Researcher: A tryptophan sits among aromatic residues in the pocket of our target, the FKBP-type PPIase domain of the Drosophila melanogaster 39 kDa FK506-binding nuclear protein.

The target sequence is: GKRVSVYYIGRLQSNNKTFDSLLKGKPFKFALGGGEVIKGWDVGVAGMKVGGKRVITCPPHMAYGARGAPPKIGPNSTLVFEVELKAVH

The starting antibody Fv is: VH: QVQLVQSGAEVKKPGASVKVSCKASGYTFTNDVINWMRQAPGQGLEWMGWIIIKLGLITYADKFQGRVTFTLDTSISTAYMELSRLRSDDTAVYYCAREDQSTSLDGFDYWGQGTLVTVSS VL: DVVMTQSPLSLPVTLGQPASISCRSSQSLFRPFRNTKLHWYLQKPGQSPQLLIYLVSKRASGVPDRFSGSGSGTDFTLKISRVEAEDVGVYYCMQDSFDVATFGQGTKLEIK

Structure prediction before any mutation:
Amino acid sequence: GKRVSVYYIGRLQSNNKTFDSLLKGKPFKFALGGGEVIKGWDVGVAGMKVGGKRVITCPPHMAYGARGAPPKIGPNSTLVFEVELKAVH
Amino acid sequence: QVQLVQSGAEVKKPGASVKVSCKASGYTFTNDVINWMRQAPGQGLEWMGWIIIKLGLITYADKFQGRVTFTLDTSISTAYMELSRLRSDDTAVYYCAREDQSTSLDGFDYWGQGTLVTVSS
Amino acid sequence: DVVMTQSPLSLPVTLGQPASISCRSSQSLFRPFRNTKLHWYLQKPGQSPQLLIYLVSKRASGVPDRFSGSGSGTDFTLKISRVEAEDVGVYYCMQDSFDVATFGQGTKLEIK
């Protein structure tokens, strides 16, 4: 239920190409378990400790499915994230 | 009640420094990002940078890098912006604004009243 | 940096009529993983700016429903369905989808 702030890198598993990153500056905030992010994150970020780093692999059904998120994320893409938990609010 | 109260107007000569304070009340200061903006007379808003209170992380806009410093005194819920080597085109109203990290709201929801800094020889 | 371009810069409107303000970014504000961080502020004469719309289309607390925001990618719009006297001031769009924030030039709304 708490809001958290993270840094991350997201890559396509298929070609290891980065589709988004946030490694400095203002971290990304979201409500953990609140459906504000893809399912793979709500599950995969749960239980992280502040300062912790985790690799989260999100198959399509835990990410963007058959629709994808054009132009950078095609249909049925598995996403690999490196996530660092910076703060709990 | 959420409130940001800034220090009073200042008149400075070129080459001097100014330090503007921004005191928060009515909420938990430590969950904020504090943004600093300025507005020259008759002009639009210009972003100067932010400080993440909980992390102590700072970004300065490139234009002000090397002349601006953000600091905090968390014991009195106060953020500071200091601008050095002032010149006449630094004449502006300076604003602080908060960005609350504990809610789903985004953007700068509360602004200080502004601090006029006049730089004249 | 991302440049935000507003049009028009001056907007005289007859009381009770609709108004529309455009904001265009120099690059897409779309993030595949995150909300689009595009916000609108109103600065009434002699006052500090106040948040009107955040994340493209969400109204801030206390903002009347005659204000609406829309758009995606590089093109965004603020609409006022029926302008009232209290709506006079300068409207700014602002993006903070990247490490730095940038404001549009402002649109001055006046009752003619």
């Amino acid at each position: 239920g708490k809001r958290v702030s993270v840094y991350y890198i997201g890559r396509l598993q298929s070609n290891n190409k980065t589709f988004d990153s946030l490694l400095k500056g203002k971290p990304f905030k979201f409500a953990l378990g609140g459906g504000e992010v893809i399912k793979g994150w709500d599950v995969g970020v749960a239980g992280m400790k502040v300062g912790g780093k985790r690799v989260i692999t999100c198959p399509p059904h835990m990410a963007y499915g058959a629709r994808g998120a054009p132009p950078k994320i095609g249909p049925n893409s598995t996403l690999v994230f490196e996530v660092e938990l910076k703060a709990v609010h | 009640q959420v409130q940001l109260v800034q220090s009073g107007a200042e008149v400075k000569k070129p080459g001097a420094s100014v330090k503007v304070s921004c005191k928060a009340s009515g909420y938990t200061f430590t969950n904020d990002v504090i943004n600093w903006m300025r507005q020259a007379p008759g002009q639009g808003l210009e972003w100067m940078g932010w400080i993440i209170i909980k992390l102590g992380l700072i970004t300065y806009a490139d234009k002000f890098q090397g002349r601006v410093t953000f600091t905090l005194d968390t014991s009195i819920s106060t953020a500071y912006m200091e601008l050095s080597r002032l010149r006449s085109d630094d004449t502006a109203v300076y604003y602080c604004a908060r960005e609350d990290q504990s809610t789903s709201l985004d953007g700068f929801d509360y602004w200080g009243q502004g601090t006029l800094v006049t730089v004249s020889s | 940096d991302v440049v935000m371009t507003q049009s028009p810069l001056s907007l005289p409107v007859t009381l009770g009529q609709p108004a529309s303000i455009s904001c265009r970014s120099s690059q897409s504000l779309f993030r595949p993983f995150r909300n689009t961080k595009l916000h609108w502020y109103l600065q009434k004469p002699g006052q500090s700016p106040q948040l009107l719309i955040y994340l493209v289309s969400k109204r801030a607390s206390g903002v009347p429903d005659r204000f609406s925001g829309s758009g995606s990618g590089t093109d965004f719009t603020l609409k006022i369905s029926r302008v009232e006297a209290e709506d006079v001031g300068v409207y700014y769009c602002m993006q903070d989808s990247f490490d730095v924030a940038t404001f549009g030039q402002g649109t001055k709304l006046e009752i003619k």

Modeller: That tryptophan is target W41, which light-chain CDR-L1 reaches, while the heavy-chain loops lie around target K26, K29 and H89. All structures and binding effects here are computed predictions, not experimental findings. Numbering runs sequentially along each chain.

Researcher: The first step makes two heavy-chain CDR-H3 mutations, E to W at position 99 and S to Q at position 104. What happens?

Modeller: The pair is predicted to weaken binding greatly. In the parent sequence, E99 forms a salt bridge with target K26, and S104 grazes target R3 and E36. The mutant cannot be placed reliably on the target, so its contacts offer no explanation.

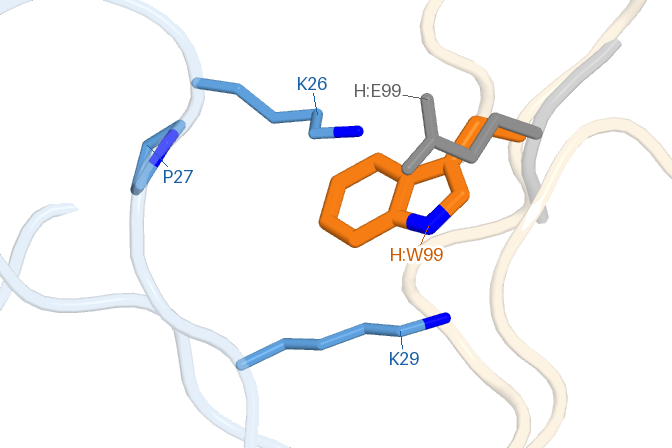
Heavy-chain E to W at position 99, with the old side chain gray, the new one orange, and target K26, P27 and K29 blue. Throughout, dashed lines are the polar contacts of just the one model drawn; the text counts only contacts that most of the models share.

Researcher: What about heavy-chain E to Y at position 99 with light-chain F to M at position 33?

Modeller: That scores about level with the parent sequence, which stays. Y99 gives up the salt bridge but lies against target K26 and K29. M33 keeps target Y8, I38, W41 and F81 while losing F28, suggesting that the pocket accepts a flexible hydrophobic side chain.

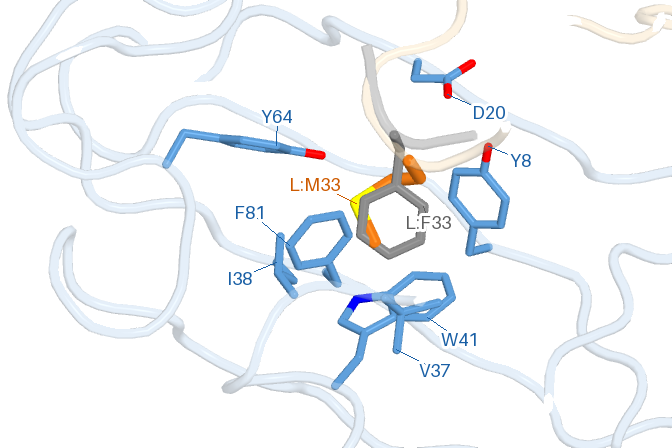
Light-chain F to M at position 33, with target Y8, I38, W41 and F81.

Researcher: And heavy-chain D to W at position 100 with light-chain R to K at position 31?

Modeller: This is computed to be unfavorable. W100 retains the backbone hydrogen bond to target K29. Light-chain R31, however, has a salt bridge to target D20 and a hydrogen bond to the S21 backbone, whereas lysine scarcely reaches D20. That loss may matter, though neither mutation is isolated.

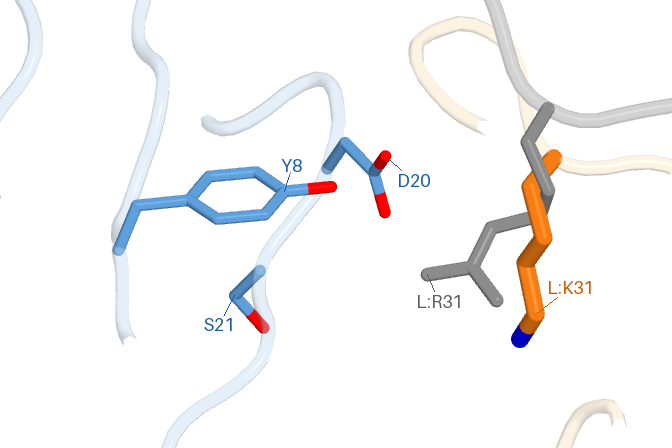
Light-chain R to K at position 31, with target Y8, D20 and S21.

Researcher: How do heavy-chain S to A at position 102 and T to S at position 103 fare?

Modeller: Predicted binding is essentially unchanged, and neither is kept. Residue 102 still only brushes target R3 and H89. Residue 103 bonds to target R3 and K29 through its backbone, which probably makes the threonine methyl group dispensable.

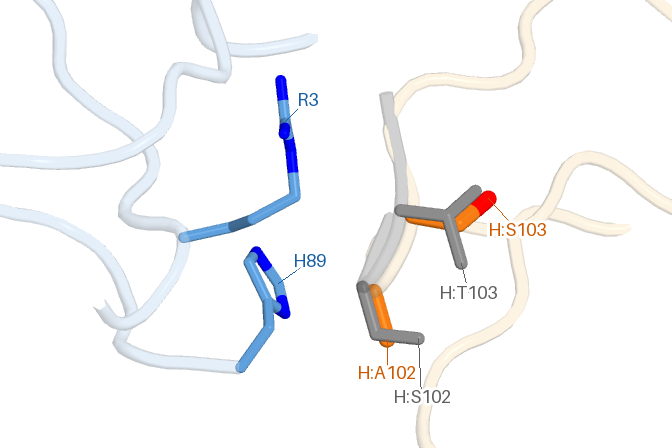
Heavy-chain S to A at position 102 and T to S at position 103, with target R3 and H89.

Researcher: What comes of light-chain R to P at position 31 with F to I at position 33?

Modeller: The design scores below the parent sequence. Proline cannot supply arginine's bonds to target D20 and S21, a plausible cost. I33 stays in the pocket, exchanging target F28 and I38 for F19 and Y64, and its share of the result is unclear.

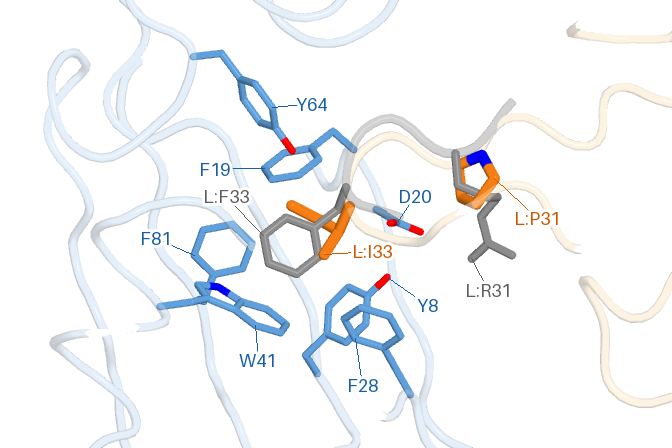
Light-chain R to P at position 31 and F to I at position 33, with target D20, W41 and Y64.

Researcher: Suppose heavy-chain E to W at position 99 accompanies light-chain F to L at position 33.

Modeller: Binding is predicted to weaken sharply. W99 rests against target K26 and K29 without a salt bridge, while L33 preserves the pocket contacts and adds a backbone hydrogen bond to target Y64. Nearby, light-chain R34 loses its hold on target Y8 and D20. Both designs with W99 fare badly, which casts suspicion on the tryptophan.

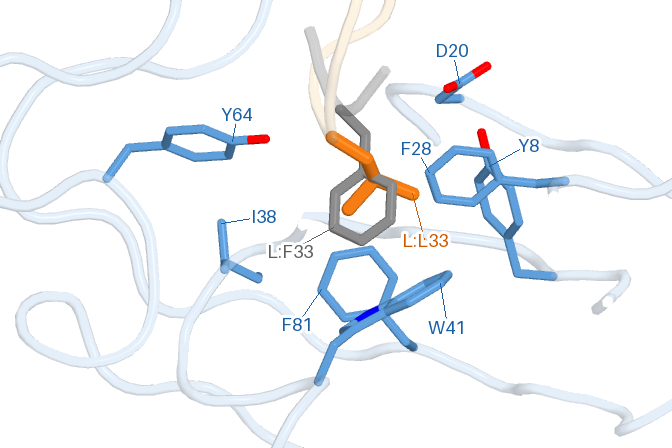
Light-chain F to L at position 33, with target Y8, W41, Y64 and F81.

Researcher: What does heavy-chain S to Y at position 104 do?

Modeller: It is computed to be roughly neutral and is not retained. The ring settles against target R3 and E36, which serine hardly reaches. Losses elsewhere, including the bond from light-chain R31 to target S21, may offset that gain.

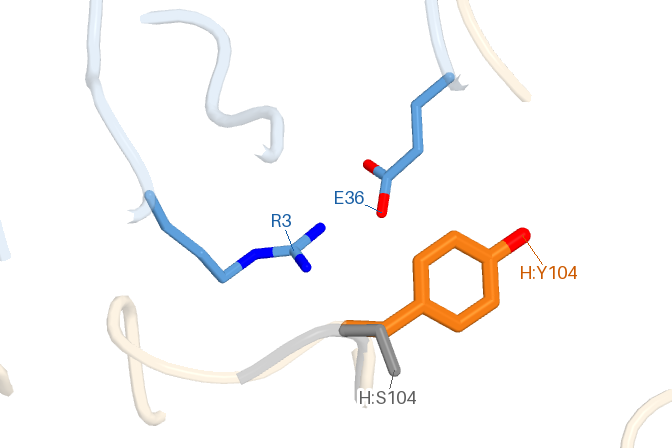
Heavy-chain S to Y at position 104, with target R3 and E36.

Researcher: And heavy-chain S to D at position 102 with L to D at position 105?

Modeller: Together they score far below the parent sequence. D102 remains marginal to target R3 and H89, and D105 keeps the backbone bond to target K29, so local contacts explain little. Heavy-chain K54 and L55 lose contacts with target V88, P27 and K86, perhaps because the added charges shift how the loops sit.

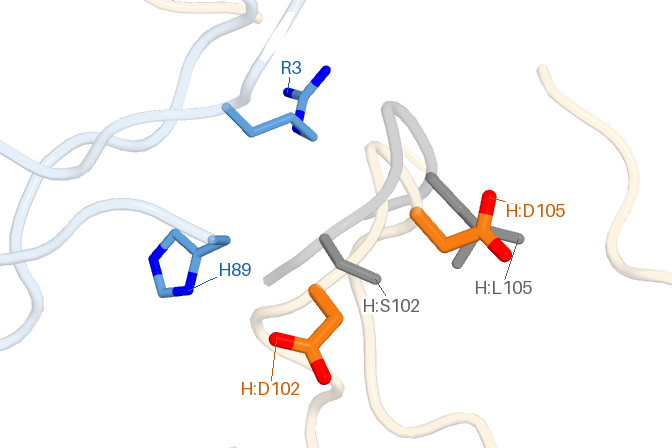
Heavy-chain S to D at position 102 and L to D at position 105, with target R3 and H89.

Researcher: What about light-chain F to L at position 33 alone?

Modeller: Predicted binding hardly moves, so the parent sequence stands. Leucine loses target F28 but still meets Y8, I38, W41 and F81. Since it is tolerated alone, the large drop when it accompanies heavy-chain W99 probably comes from the tryptophan.

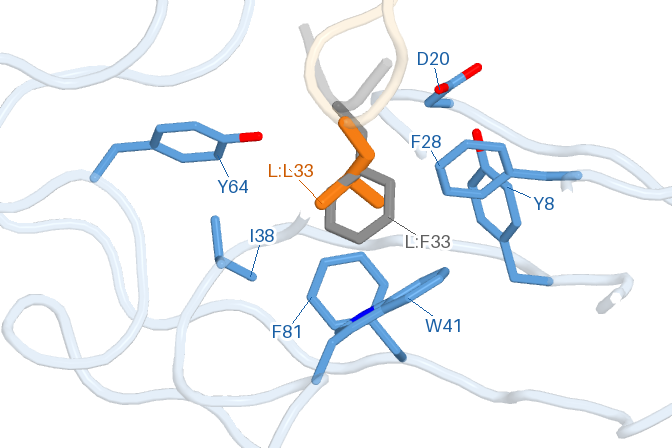
Light-chain F to L at position 33, with target F28, I38 and W41.

Researcher: The next step is light-chain R to K at position 34. How does it compare?

Modeller: It is predicted to weaken binding. Arginine hydrogen-bonds to target Y8, forms a salt bridge with D20 and lies against Y8, L22 and F28. Lysine keeps only the packing with Y8 and F28. Positive charge alone seems insufficient, as arginine's broad guanidinium group can bond in several directions within a plane.

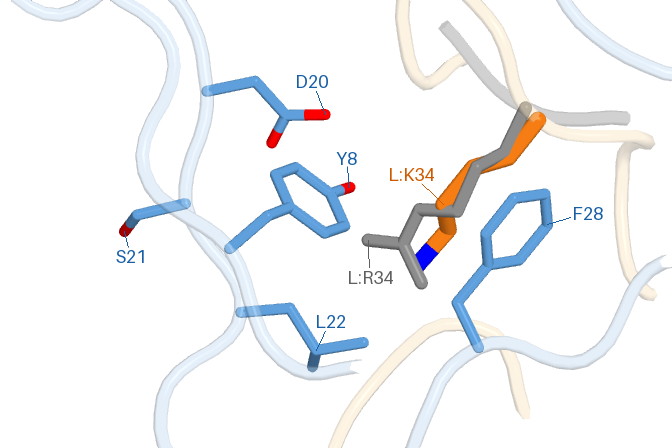
Light-chain R to K at position 34, with target Y8, D20, L22 and F28.

Researcher: And heavy-chain Q to M at position 101?

Modeller: This scores slightly above the parent sequence and replaces it. Glutamine rests against target H89, while methionine also reaches K26 and K29. Lysines have long hydrocarbon stems beneath their charged tips, and a flexible nonpolar side chain plausibly suits that surface.

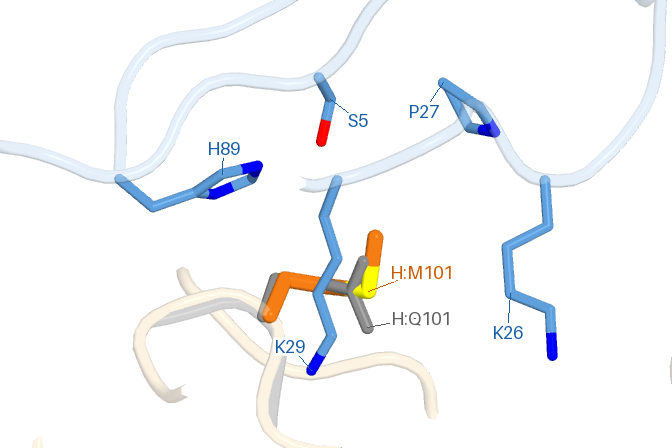
Heavy-chain Q to M at position 101, with target K26, K29 and H89.

Researcher: What follows from heavy-chain D to E at position 106 with light-chain F to I at position 33?

Modeller: The pair is computed to be slightly favorable, and both carry forward. The longer E106 lies against target K29, which aspartate only skims, and heavy-chain E99 gains a salt bridge to that lysine. I33 keeps target Y8, W41 and F81, trading F28, V37 and I38 for Y64. Neither mutation can take sole credit.

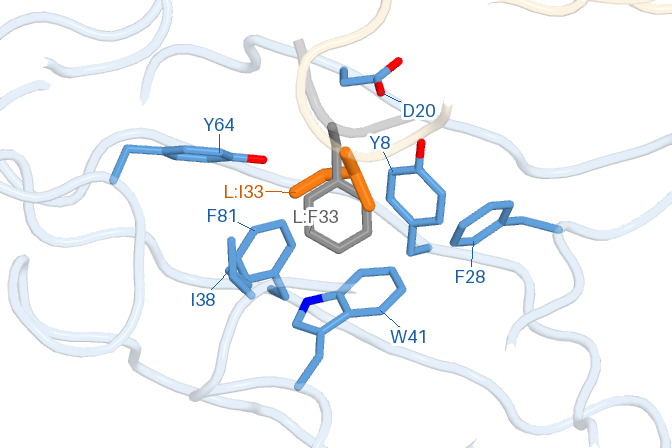
Light-chain F to I at position 33, with target Y8, W41, Y64 and F81.

Researcher: How about heavy-chain S to A at position 102 with light-chain R to S at position 31?

Modeller: This is predicted to strengthen binding and becomes the parent sequence. A102 touches target H89 as serine does. Light-chain S31 replaces arginine's bonds with a hydrogen bond to target D20, and light-chain R34 takes over bonding to the target S21 backbone. Light-chain I33 gains target F19 and F28 while losing Y64. A small polar residue may let CDR-L1 settle while still holding D20, although the alanine could contribute.

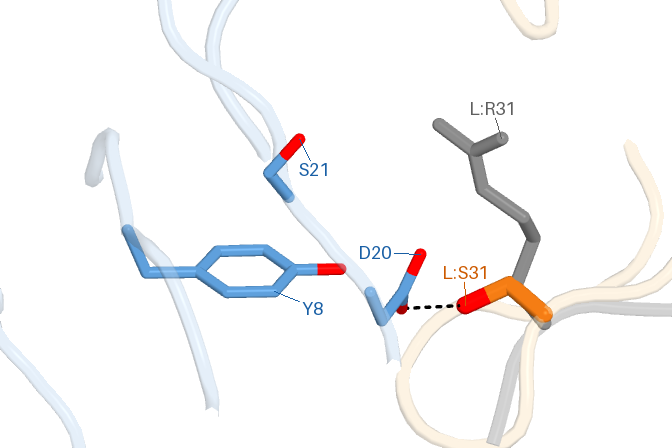
Light-chain R to S at position 31, with target Y8, D20 and S21.

Researcher: And heavy-chain S to P at position 104 with light-chain P to I at position 32?

Modeller: That scores slightly below the parent sequence. P104 makes fuller contact with target R3. I32 keeps target F19, I73 and the backbone bond to Y64, shifting its packing from D20 to Y64. These contacts do not explain the dip.

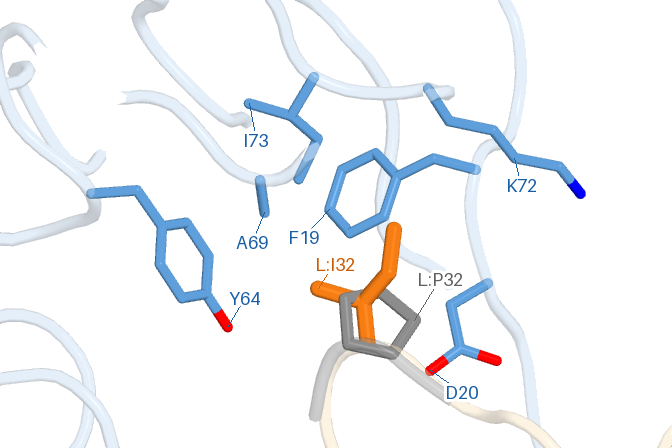
Light-chain P to I at position 32, with target F19, D20, Y64 and I73.

Researcher: What does heavy-chain T to S at position 103 do alone?

Modeller: It is computed to be about neutral, and threonine stays. Either residue bonds to target K29 through its backbone, again suggesting little role for the methyl group.

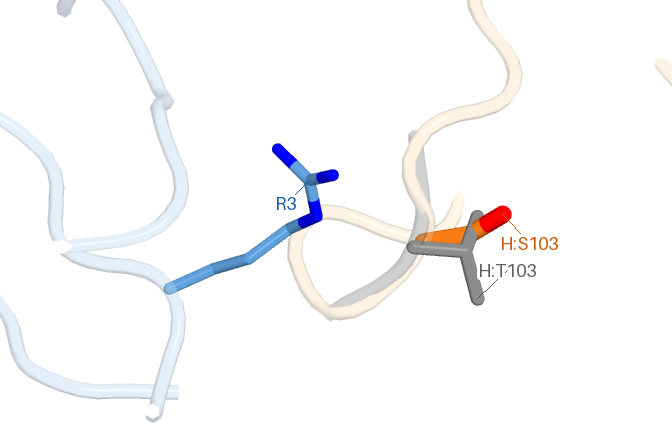
Heavy-chain T to S at position 103, with target R3.

Researcher: In CDR-L3, what about light-chain D to H at position 99?

Modeller: It scores alongside the parent sequence and is not adopted. Histidine stays against target K24 but loses aspartate's salt bridge. That bridge apparently adds little, as is common where water competes for surface charges.

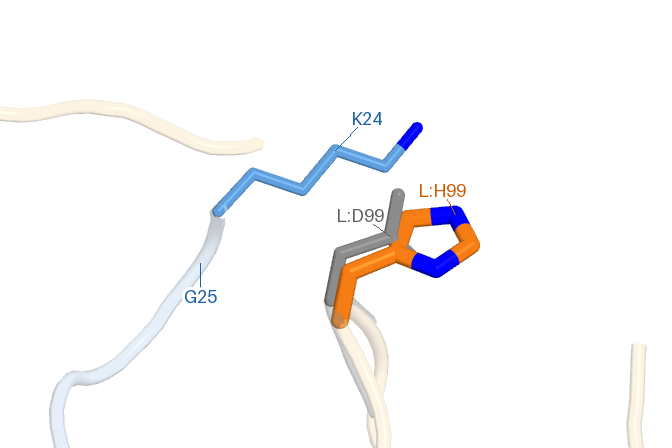
Light-chain D to H at position 99, with target K24 and G25.

Researcher: And light-chain P to I at position 32 by itself?

Modeller: Predicted binding is about the same, so proline remains. Isoleucine gains packing with target Y64 and K72 but gives up D20 and the backbone bond to Y64, perhaps an even trade. The earlier dip may therefore reflect heavy-chain P104 or the combination.

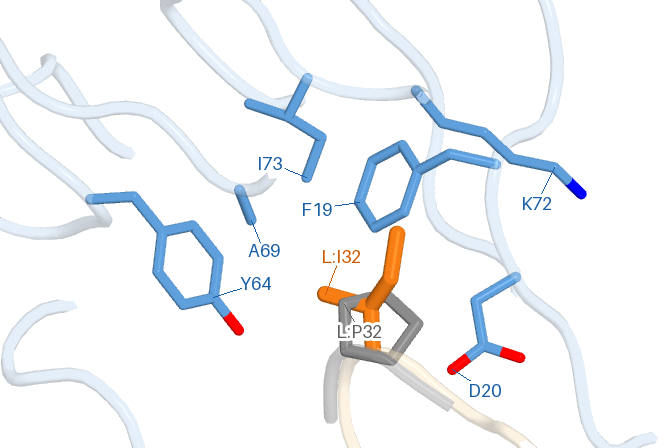
Light-chain P to I at position 32, with target F19, Y64, K72 and I73.

Researcher: How do heavy-chain N to S at position 31 and E to Q at position 99 fare?

Modeller: They are computed to be unfavorable and are dropped. In CDR-H1, serine keeps the hydrogen bond to target H89 but loses the packing. Q99 hydrogen-bonds to target K26, forfeiting salt bridges to K26 and K29. Lost charge may contribute, but the mutations come together, and uncharged tyrosine is tolerated at position 99 in an earlier pairing.

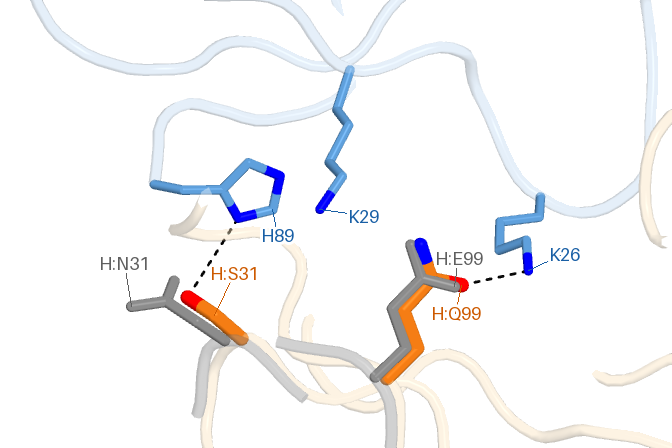
Heavy-chain N to S at position 31 and E to Q at position 99, with target K26, K29 and H89.

Researcher: What about light-chain F to M at position 30?

Modeller: It scores roughly even with the parent sequence, which is retained. Phenylalanine leans on target P71, whereas methionine finds no lasting contact, so that packing appears dispensable.

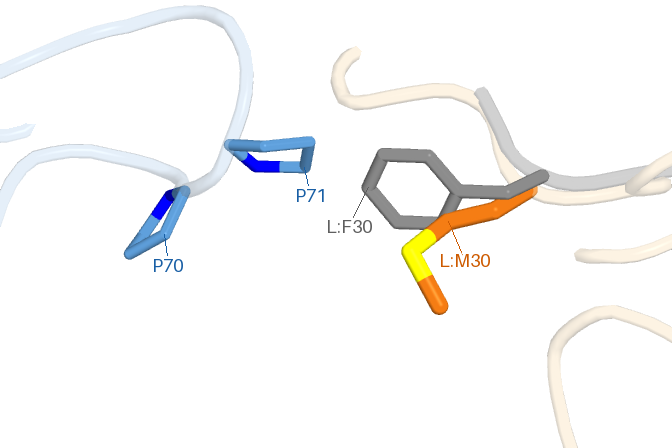
Light-chain F to M at position 30, with target P70 and P71.

Researcher: Which design comes out best overall?

Modeller: The one carrying heavy-chain M101, A102 and E106 with light-chain S31 and I33. It scores far above the starting design, and its interface is predicted with confidence.

Its sequence is: VH: QVQLVQSGAEVKKPGASVKVSCKASGYTFTNDVINWMRQAPGQGLEWMGWIIIKLGLITYADKFQGRVTFTLDTSISTAYMELSRLRSDDTAVYYCAREDMATSLEGFDYWGQGTLVTVSS VL: DVVMTQSPLSLPVTLGQPASISCRSSQSLFSPIRNTKLHWYLQKPGQSPQLLIYLVSKRASGVPDRFSGSGSGTDFTLKISRVEAEDVGVYYCMQDSFDVATFGQGTKLEIK

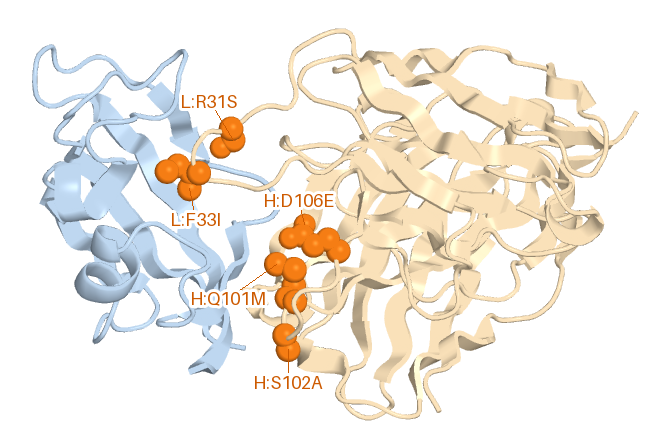
The whole final complex, with the target pale blue, the binder pale orange and side chains that differ from the start as orange spheres.

Researcher: What does this target want from a binder?

Modeller: At the pocket around target W41, the predictions favor a hydrophobic residue at light-chain position 33. It need not be aromatic, since leucine is tolerated alone, as are methionine and isoleucine in combinations. They favor arginine over lysine at light-chain position 34, to engage target Y8 and D20. At light-chain position 31, designs that bond to D20 through serine or arginine fare better than those with lysine or proline.

Around target K26 and K29, they favor acidic partners for the charged tips, heavy-chain E99 and light-chain D96, with nonpolar packing from heavy-chain M101. Heavy-chain V33, W50 and I52 also flank K26, while heavy-chain positions 100, 103 and 105 hold K29 through their backbones.

The predictions argue against tryptophan at heavy-chain position 99 and against paired aspartates at heavy-chain positions 102 and 105. Extra contact alone, as with tyrosine at heavy-chain position 104, does not ensure stronger predicted binding.